User: A phenylalanine lies on a strand of my target, a (2Fe-2S) ferredoxin domain-containing protein from an unclassified Hymenobacter. What would suit the surface around it?

Target: MSDRHVFVCTNQKSGVGGDVAKALKKELKAQGVKSVVVEGDEVHTRIQTCNCLDRCKHCKKGPGAALVIYPAGVYFNNAQPKDAARIVHALANGLFLEK

Starting minibinder: GLAARFAFEDEDEEEEGNNDEFDARRLARYIRIAEAVLARGGMSRRDARDFLRFAEPYAHILQLNLKHSKNKKLMRRVIRAFRVLRRFLLALLQ

Predicted complex (target, then binder):
């Protein structure tokens, strides 16, 4: 079993980071893809928040939030809640597993 | 394996607490599990890799967030414990 970790920075004054994290969790549940099988391997996705990804200076005013997806180490510097469905769809199709 | 155990326990805690705030408790728990396996003499090379792969993102994020923490003492202690264990496990994987 493999794990993906998504860390969403919540240091924006707008609160958009919290909204993004919530939207990601909601989409994982709605699409039923919290755990998926990719190429015979079960992959579990975990959404967490944090105060800093060393990108807060880029996203402090918004409109979106910085997030990172491990193990691939891919950053999104301006994720918005409306992006959650596309991000979750990509996760369900096995993206962001390589480091 | 070890990674599945970490994922299962964190899933339950996250669901119950509805607490999205990152904290040092998860890394501390990963360290305790790894130390228990080591104490039993049951740490395989696979287990060591699983621990590092699963725990290292938490340690990295904790380090970045240290200056924002309400409990810097706890976070420093946990990060230090992880670094000690990481050095030992990397040597084991040599």

Expert: Each mutant can be compared with the parent, the best design so far. All structures and changes in binding are computed, and none is confirmed by measurement. Residues are the binder's unless marked as the target's.

User: The start has no reliable pose, so its contacts are unknown. What does D23→L in helix 2 do?

Expert: Predicted affinity rises, and this mutant becomes the parent. L23 rests against target F7, that phenylalanine, and target Q48. Leucine probably suits the aromatic ring better than a charge that is costly to bury.

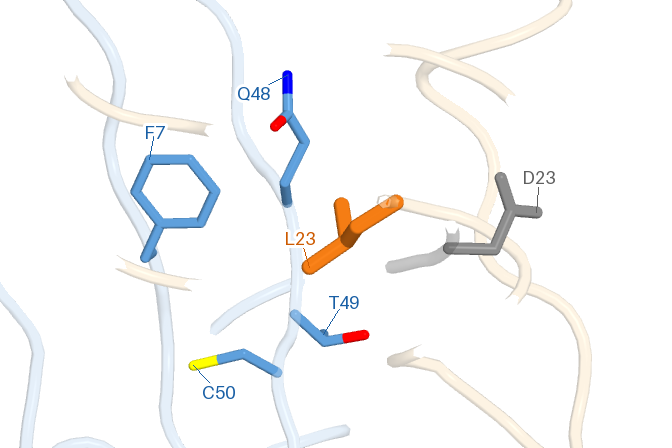
D23→L beside target F7, Q48, T49 and C50, with the old side chain gray, the new one orange and target residues blue. In every panel, a dashed line is a polar contact in that particular model; the text goes by what most predictions agree on, which may be fewer bonds.

User: What about D12→P in the loop and A91→R in helix 4? Neither has a steady target partner.

Expert: Modelled binding is about level, so the parent stays. Neither new residue engages the target, and packing with target M1 and H5 lapses elsewhere at no evident cost.

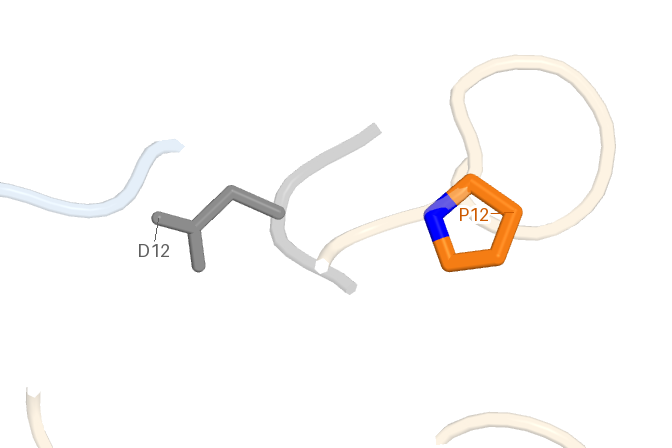
D12→P, with the old binder laid onto the new pose and no target residue close enough to draw.

User: And Y30→F in helix 2 with D50→L in helix 3? The originals graze target R46 and M1, respectively.

Expert: The prediction hardly moves. F30 has no lasting contact and L50 still only brushes target M1, so both seem peripheral in this pose.

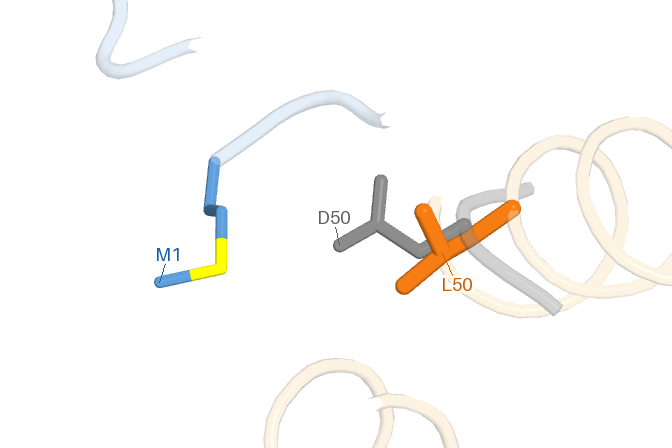
D50→L beside target M1.

User: What does D12→Q do alone, at that unengaged loop position?

Expert: Predicted affinity holds steady. Q12 stays free too. Elsewhere, E15 gains a hydrogen bond to target T49, while F6 loses its backbone bond to target R46.

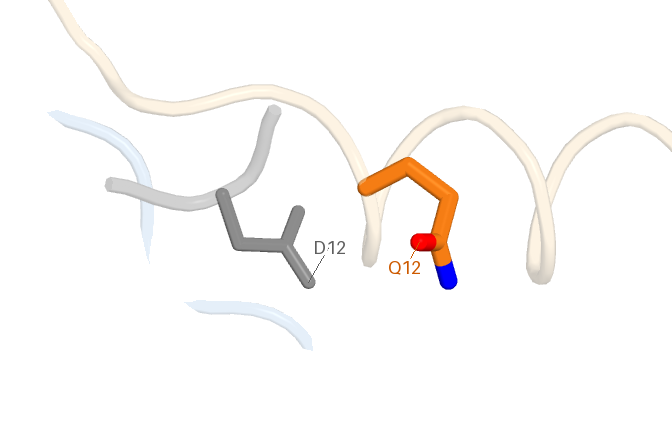
D12→Q, with the old binder overlaid on the new pose.

User: And D12→E, keeping the charge?

Expert: The model again sees little difference. Contacts shuffle elsewhere, but E12 finds no partner, suggesting this side chain matters little.

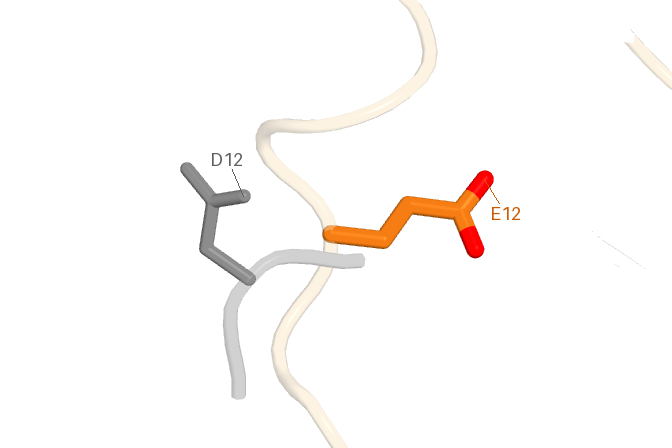
D12→E, with the old binder superimposed on the new pose.

User: Y58 in helix 3 lies against target H5, F7 and Q48, hydrogen-bonding to the last. What about Y58→F?

Expert: Expected binding is essentially unchanged. F58 loses target Q48 but keeps target H5 and F7, so the hydroxyl appears dispensable here.

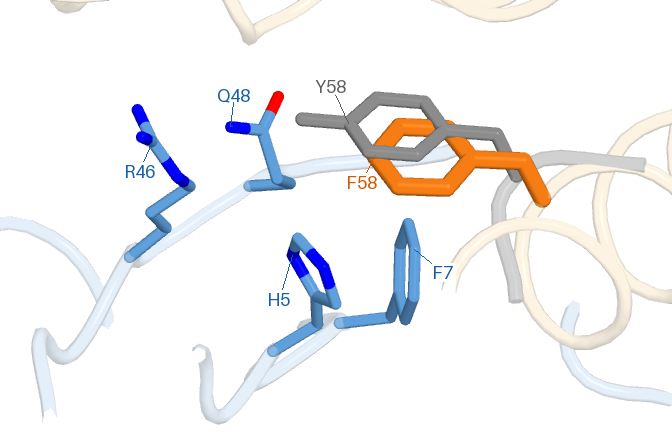
Y58→F among target H5, F7, R46 and Q48.

User: How about N19→S with P57→K? N19 in helix 2 hydrogen-bonds to target T10, T49 and N51; P57 in helix 3 meets target H5, F7 and Y70.

Expert: This mutant is less likely to bind, by the model, and has no dependable pose. Serine may be too short for those bonds, or lysine's charge may sit poorly among rings; the effects cannot be separated.

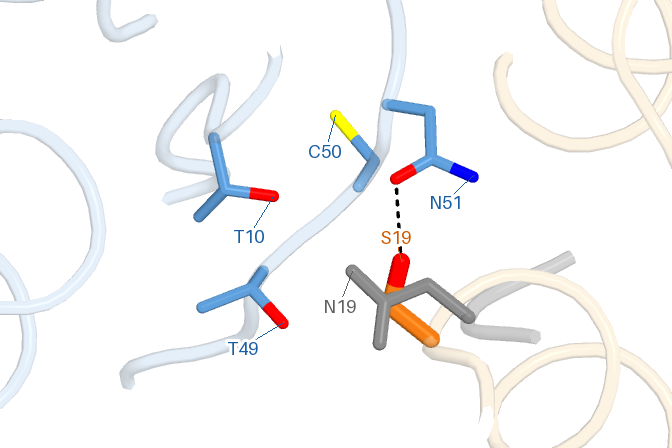
N19→S near target T10, T49, C50 and N51.

User: Consider R26→Y, Y58→W and I61→A. R26 in helix 2 is near the similarly charged target R46, Y58 covers target H5, F7 and Q48, and I61 touches target F7 and C50.

Expert: Predicted affinity falls sharply, and no trustworthy pose emerges. Tryptophan might crowd the patch around target F7 while alanine leaves a hollow, though no single substitution can be blamed.

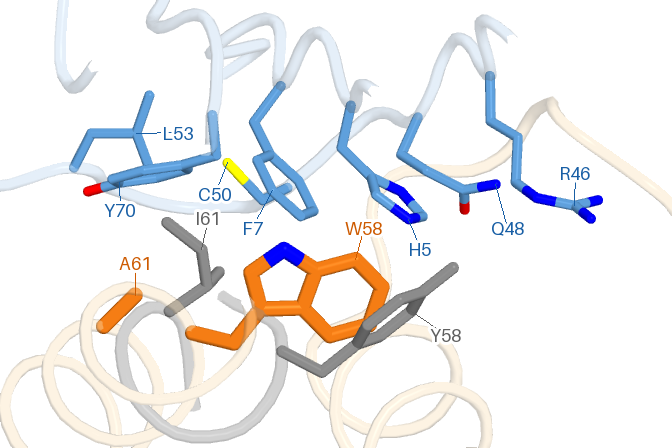
Y58→W and I61→A amid target H5, F7, R46, Q48 and C50.

User: What of P57→M alone, where proline meets target H5, F7 and Y70?

Expert: It is about as likely to bind as the parent, by the model. Methionine keeps the same partners, apparently an adequate nonpolar replacement.

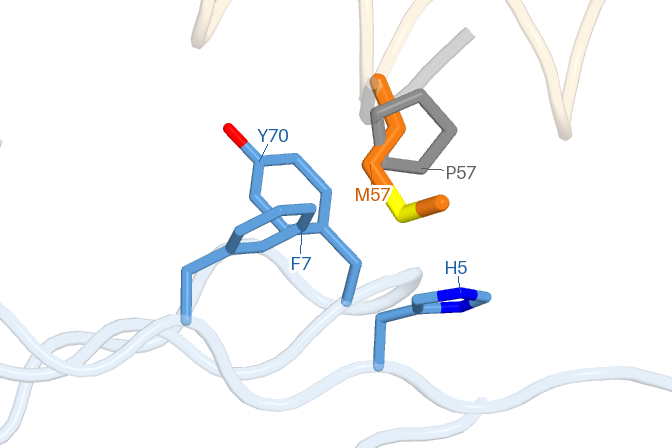
P57→M beside target H5, F7 and Y70.

User: And the bulkier P57→W?

Expert: Predicted affinity stays level. Tryptophan keeps target H5 and Y70 and trades target F7 for P71, suggesting room for bulk. The parent still carries only D23→L.

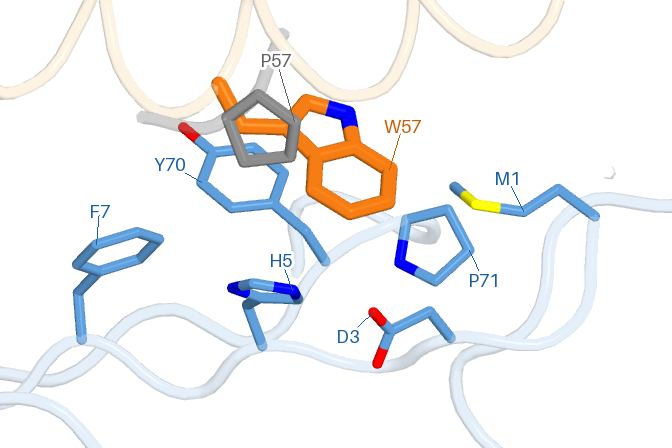
P57→W with target H5, F7, Y70 and P71.

User: What happens with E14→A, Y58→Q and N65→K? Loop residue E14 skims target K25, Y58 covers target H5, F7 and Q48, and N65 in helix 3 hydrogen-bonds to the backbone of target C52.

Expert: The model makes binding far less likely and cannot place the binder reliably. Losing the ring at 58 is a plausible cause, since phenylalanine is tolerated, but so is losing N65's bond.

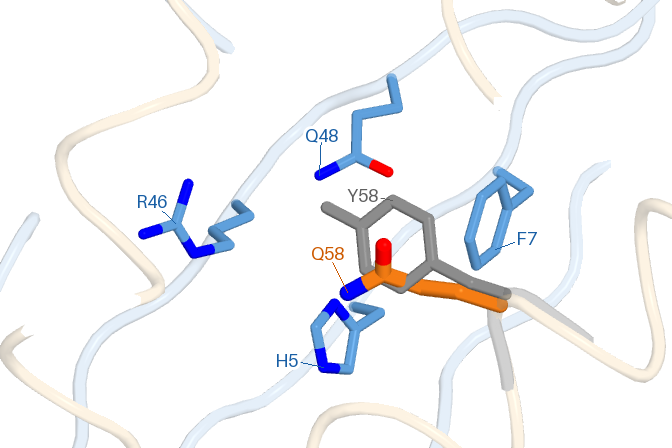
Y58→Q near target H5, F7, R46 and Q48, with the mutant laid onto the earlier pose.

User: And A7→L with L64→I? A7 in helix 1 just reaches target M1 and R46; L64 in helix 3 leans on target L53.

Expert: Predicted affinity rises greatly, making this the parent. L7 nestles against target M1, H44 and R46, and I64 spans target C52, L53 and D54. Y30 also gains a hydrogen bond to target R46. Fuller packing at both patches probably helps, though each substitution's share is unknown.

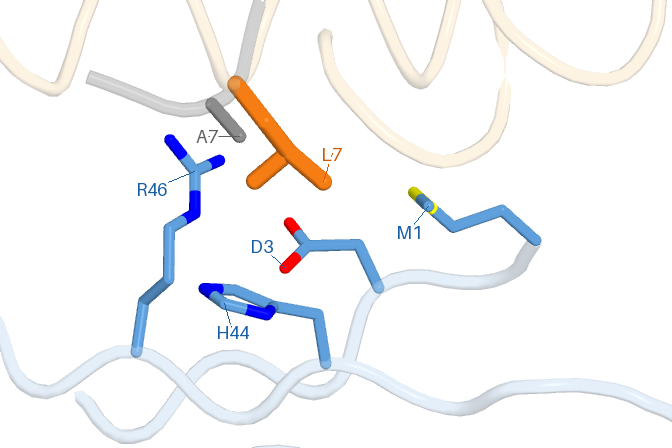
A7→L among target M1, D3, H44 and R46.

User: In helix 2, F22 now touches target Q48, and Y30 bonds to target R46. What about F22→H with Y30→Q?

Expert: Modelled affinity falls. Neither replacement holds onto the target, and L7 and D10 also lose target R46. A looser grip on that arginine may explain it.

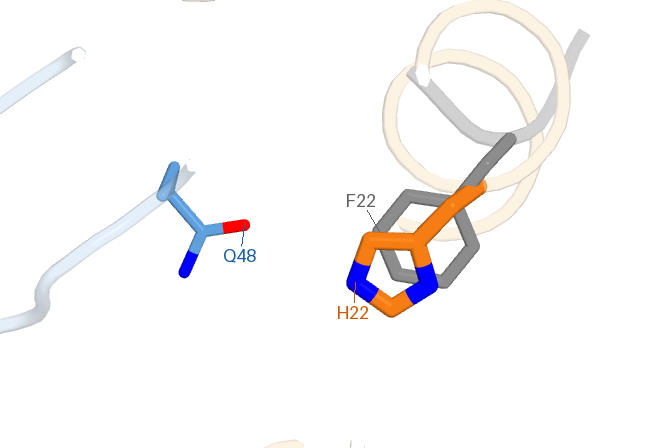
F22→H beside target Q48.

User: How do L7→E, E15→H and R26→H fare? L7 contacts target M1, H44 and R46, while E15 and R26 hydrogen-bond to target T49 and Q48, respectively.

Expert: Binding becomes less likely, by the model. E7 and H26 disengage, H15 only grazes target T49, and D10's salt bridge to target R46 disappears. Glutamate may be a poor substitute for leucine's nonpolar surface, but the lost hydrogen bonds could matter too.

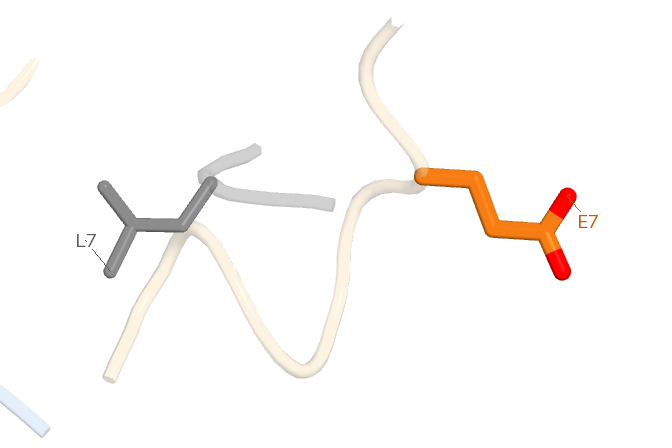
L7→E, with the old binder laid onto the new pose.

User: And K67→R in helix 3, where lysine has no stable partner?

Expert: The prediction is much the same. Arginine preserves the charge and likewise finds no partner.

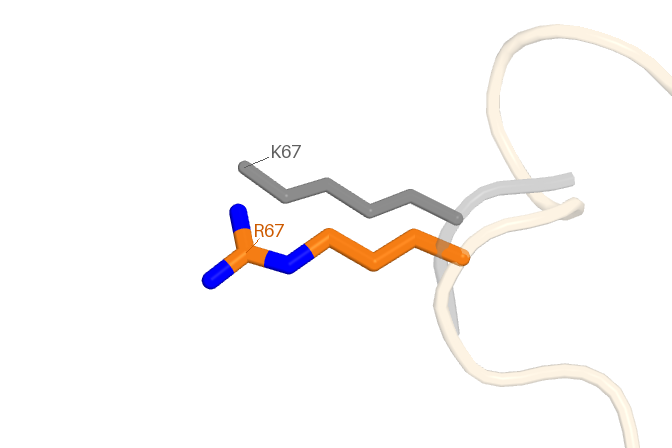
K67→R, with no target residue near enough to draw.

User: What about A3→W, R26→L and I64→A? A3 in helix 1 touches target M1, R26 bonds to target Q48, and I64 spans target C52 to D54.

Expert: There is a steep fall in predicted affinity. W3 and L26 make no steady contact, A64 only skims its patch, and L7 loses target M1 and H44. Lost packing probably outweighs any relief from removing a positive charge near target R46.

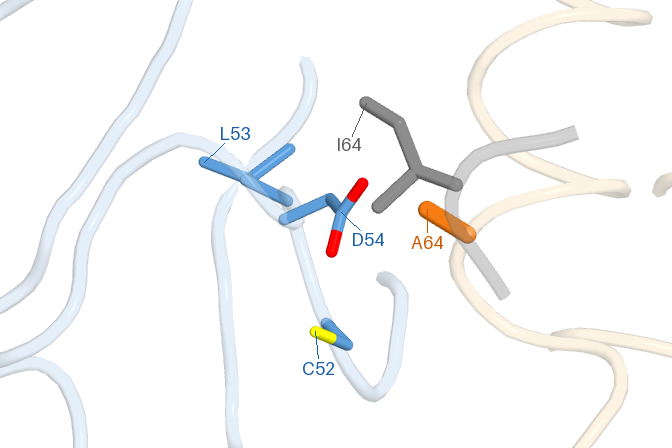
I64→A beside target C52, L53 and D54.

User: Suppose D12→P is paired with L93→I in helix 4, neither original engaging the target?

Expert: Predicted affinity falls. Neither new residue engages it either, so direct contacts do not explain this, although L7 and D10 lose target R46 elsewhere.

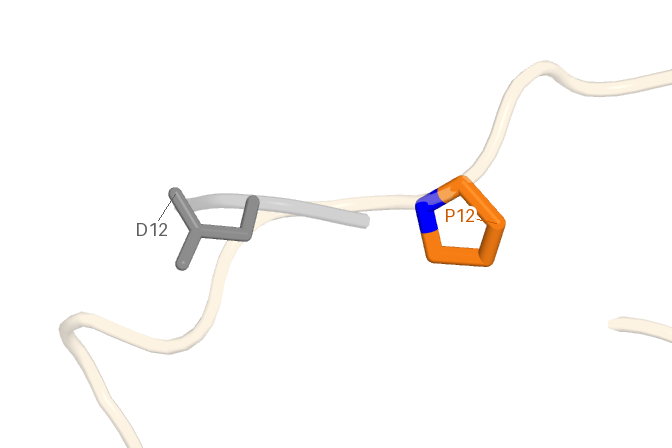
D12→P, with the old binder overlaid on this mutant's pose.

User: And F6→L, N19→P and D20→S? F6 now lacks a steady partner, N19 bonds to target T49 and touches target C50, and D20 bonds to target N51.

Expert: This mutant is far more likely to bind, by the model, and becomes the parent. L6 stays free, P19 lies along target T49, C50 and N51, and S20 bonds to target N51, adding a backbone hydrogen bond. E11 gains a salt bridge to target K34, and L7 a backbone bond to target R46. Proline may steady the start of helix 2, but no substitution is isolated.

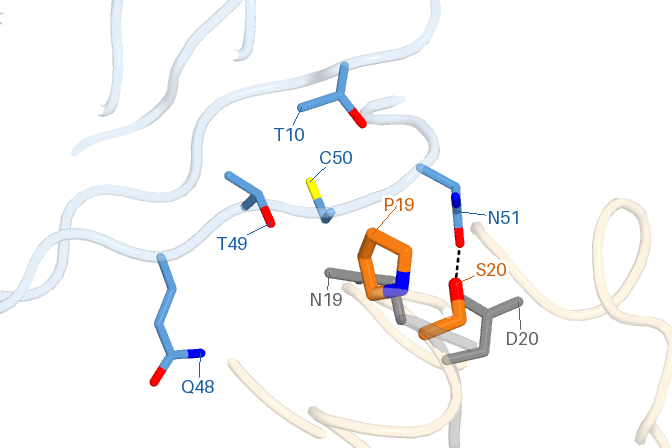
N19→P and D20→S near target T10, Q48, T49, C50 and N51.

User: P57 now rests on target F7 and Y70. What does P57→A do?

Expert: Predicted affinity falls a long way. Alanine keeps both partners, so local contacts do not explain it, though Y58 loses a bond to target R46. Since methionine and tryptophan are tolerated in an earlier parent, alanine may simply be too small.

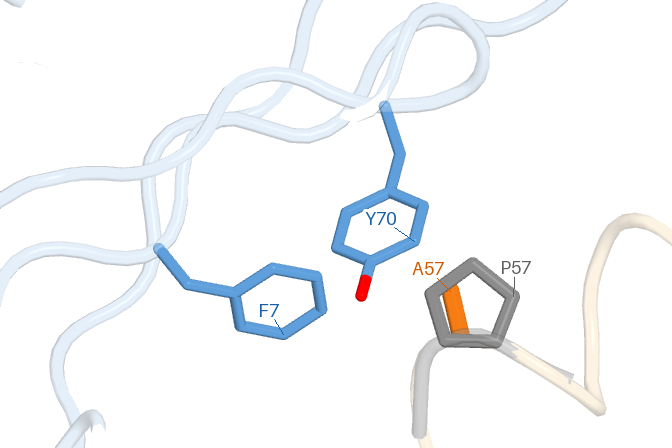
P57→A beside target F7 and Y70.

User: Which design comes out best, and what does this target want?

Expert: The best carries F6→L, A7→L, N19→P, D20→S, D23→L and L64→I, with a confidently modelled interface and predicted affinity far above the start.

Its sequence: GLAARLLFEDEDEEEEGNPSEFLARRLARYIRIAEAVLARGGMSRRDARDFLRFAEPYAHILQINLKHSKNKKLMRRVIRAFRVLRRFLLALLQ

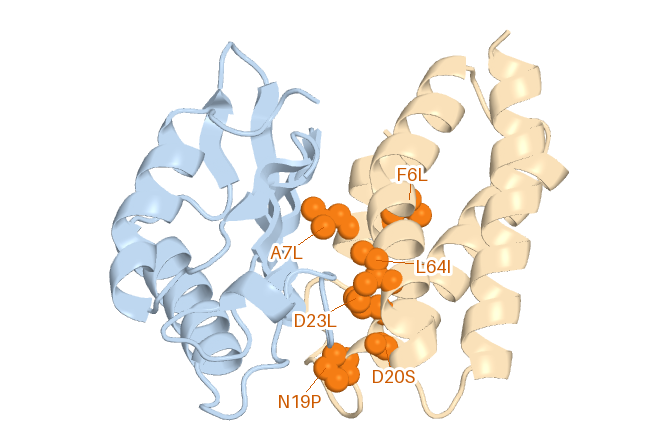
The final complex, target pale blue and binder pale orange, with side chains that differ from the start as orange spheres.

The predictions favor a nonpolar cluster around target F7: leucine at 23, the only gain traced to a single substitution, with P57, I61 and tyrosine or phenylalanine at 58. They also favor branched nonpolar side chains at 7, against target M1, H44 and R46, and at 64, against target L53 and D54, plus P19 and S20 along target T49 to N51. That evidence comes from combined substitutions.

Polar partners complete the modelled interface: D10, E11 and Y30 engage target R46, E15 reaches target K25 and T49, R26 bonds to target Q48, and N65 holds the backbone of target C52.

The predictions disfavor aspartate at 23 and alanine at 57. Less certainly, they disfavor combinations that put charge at 7 or 57, shrink 61 or 64, place glutamine or tryptophan at 58, or make 22 and 30 more polar.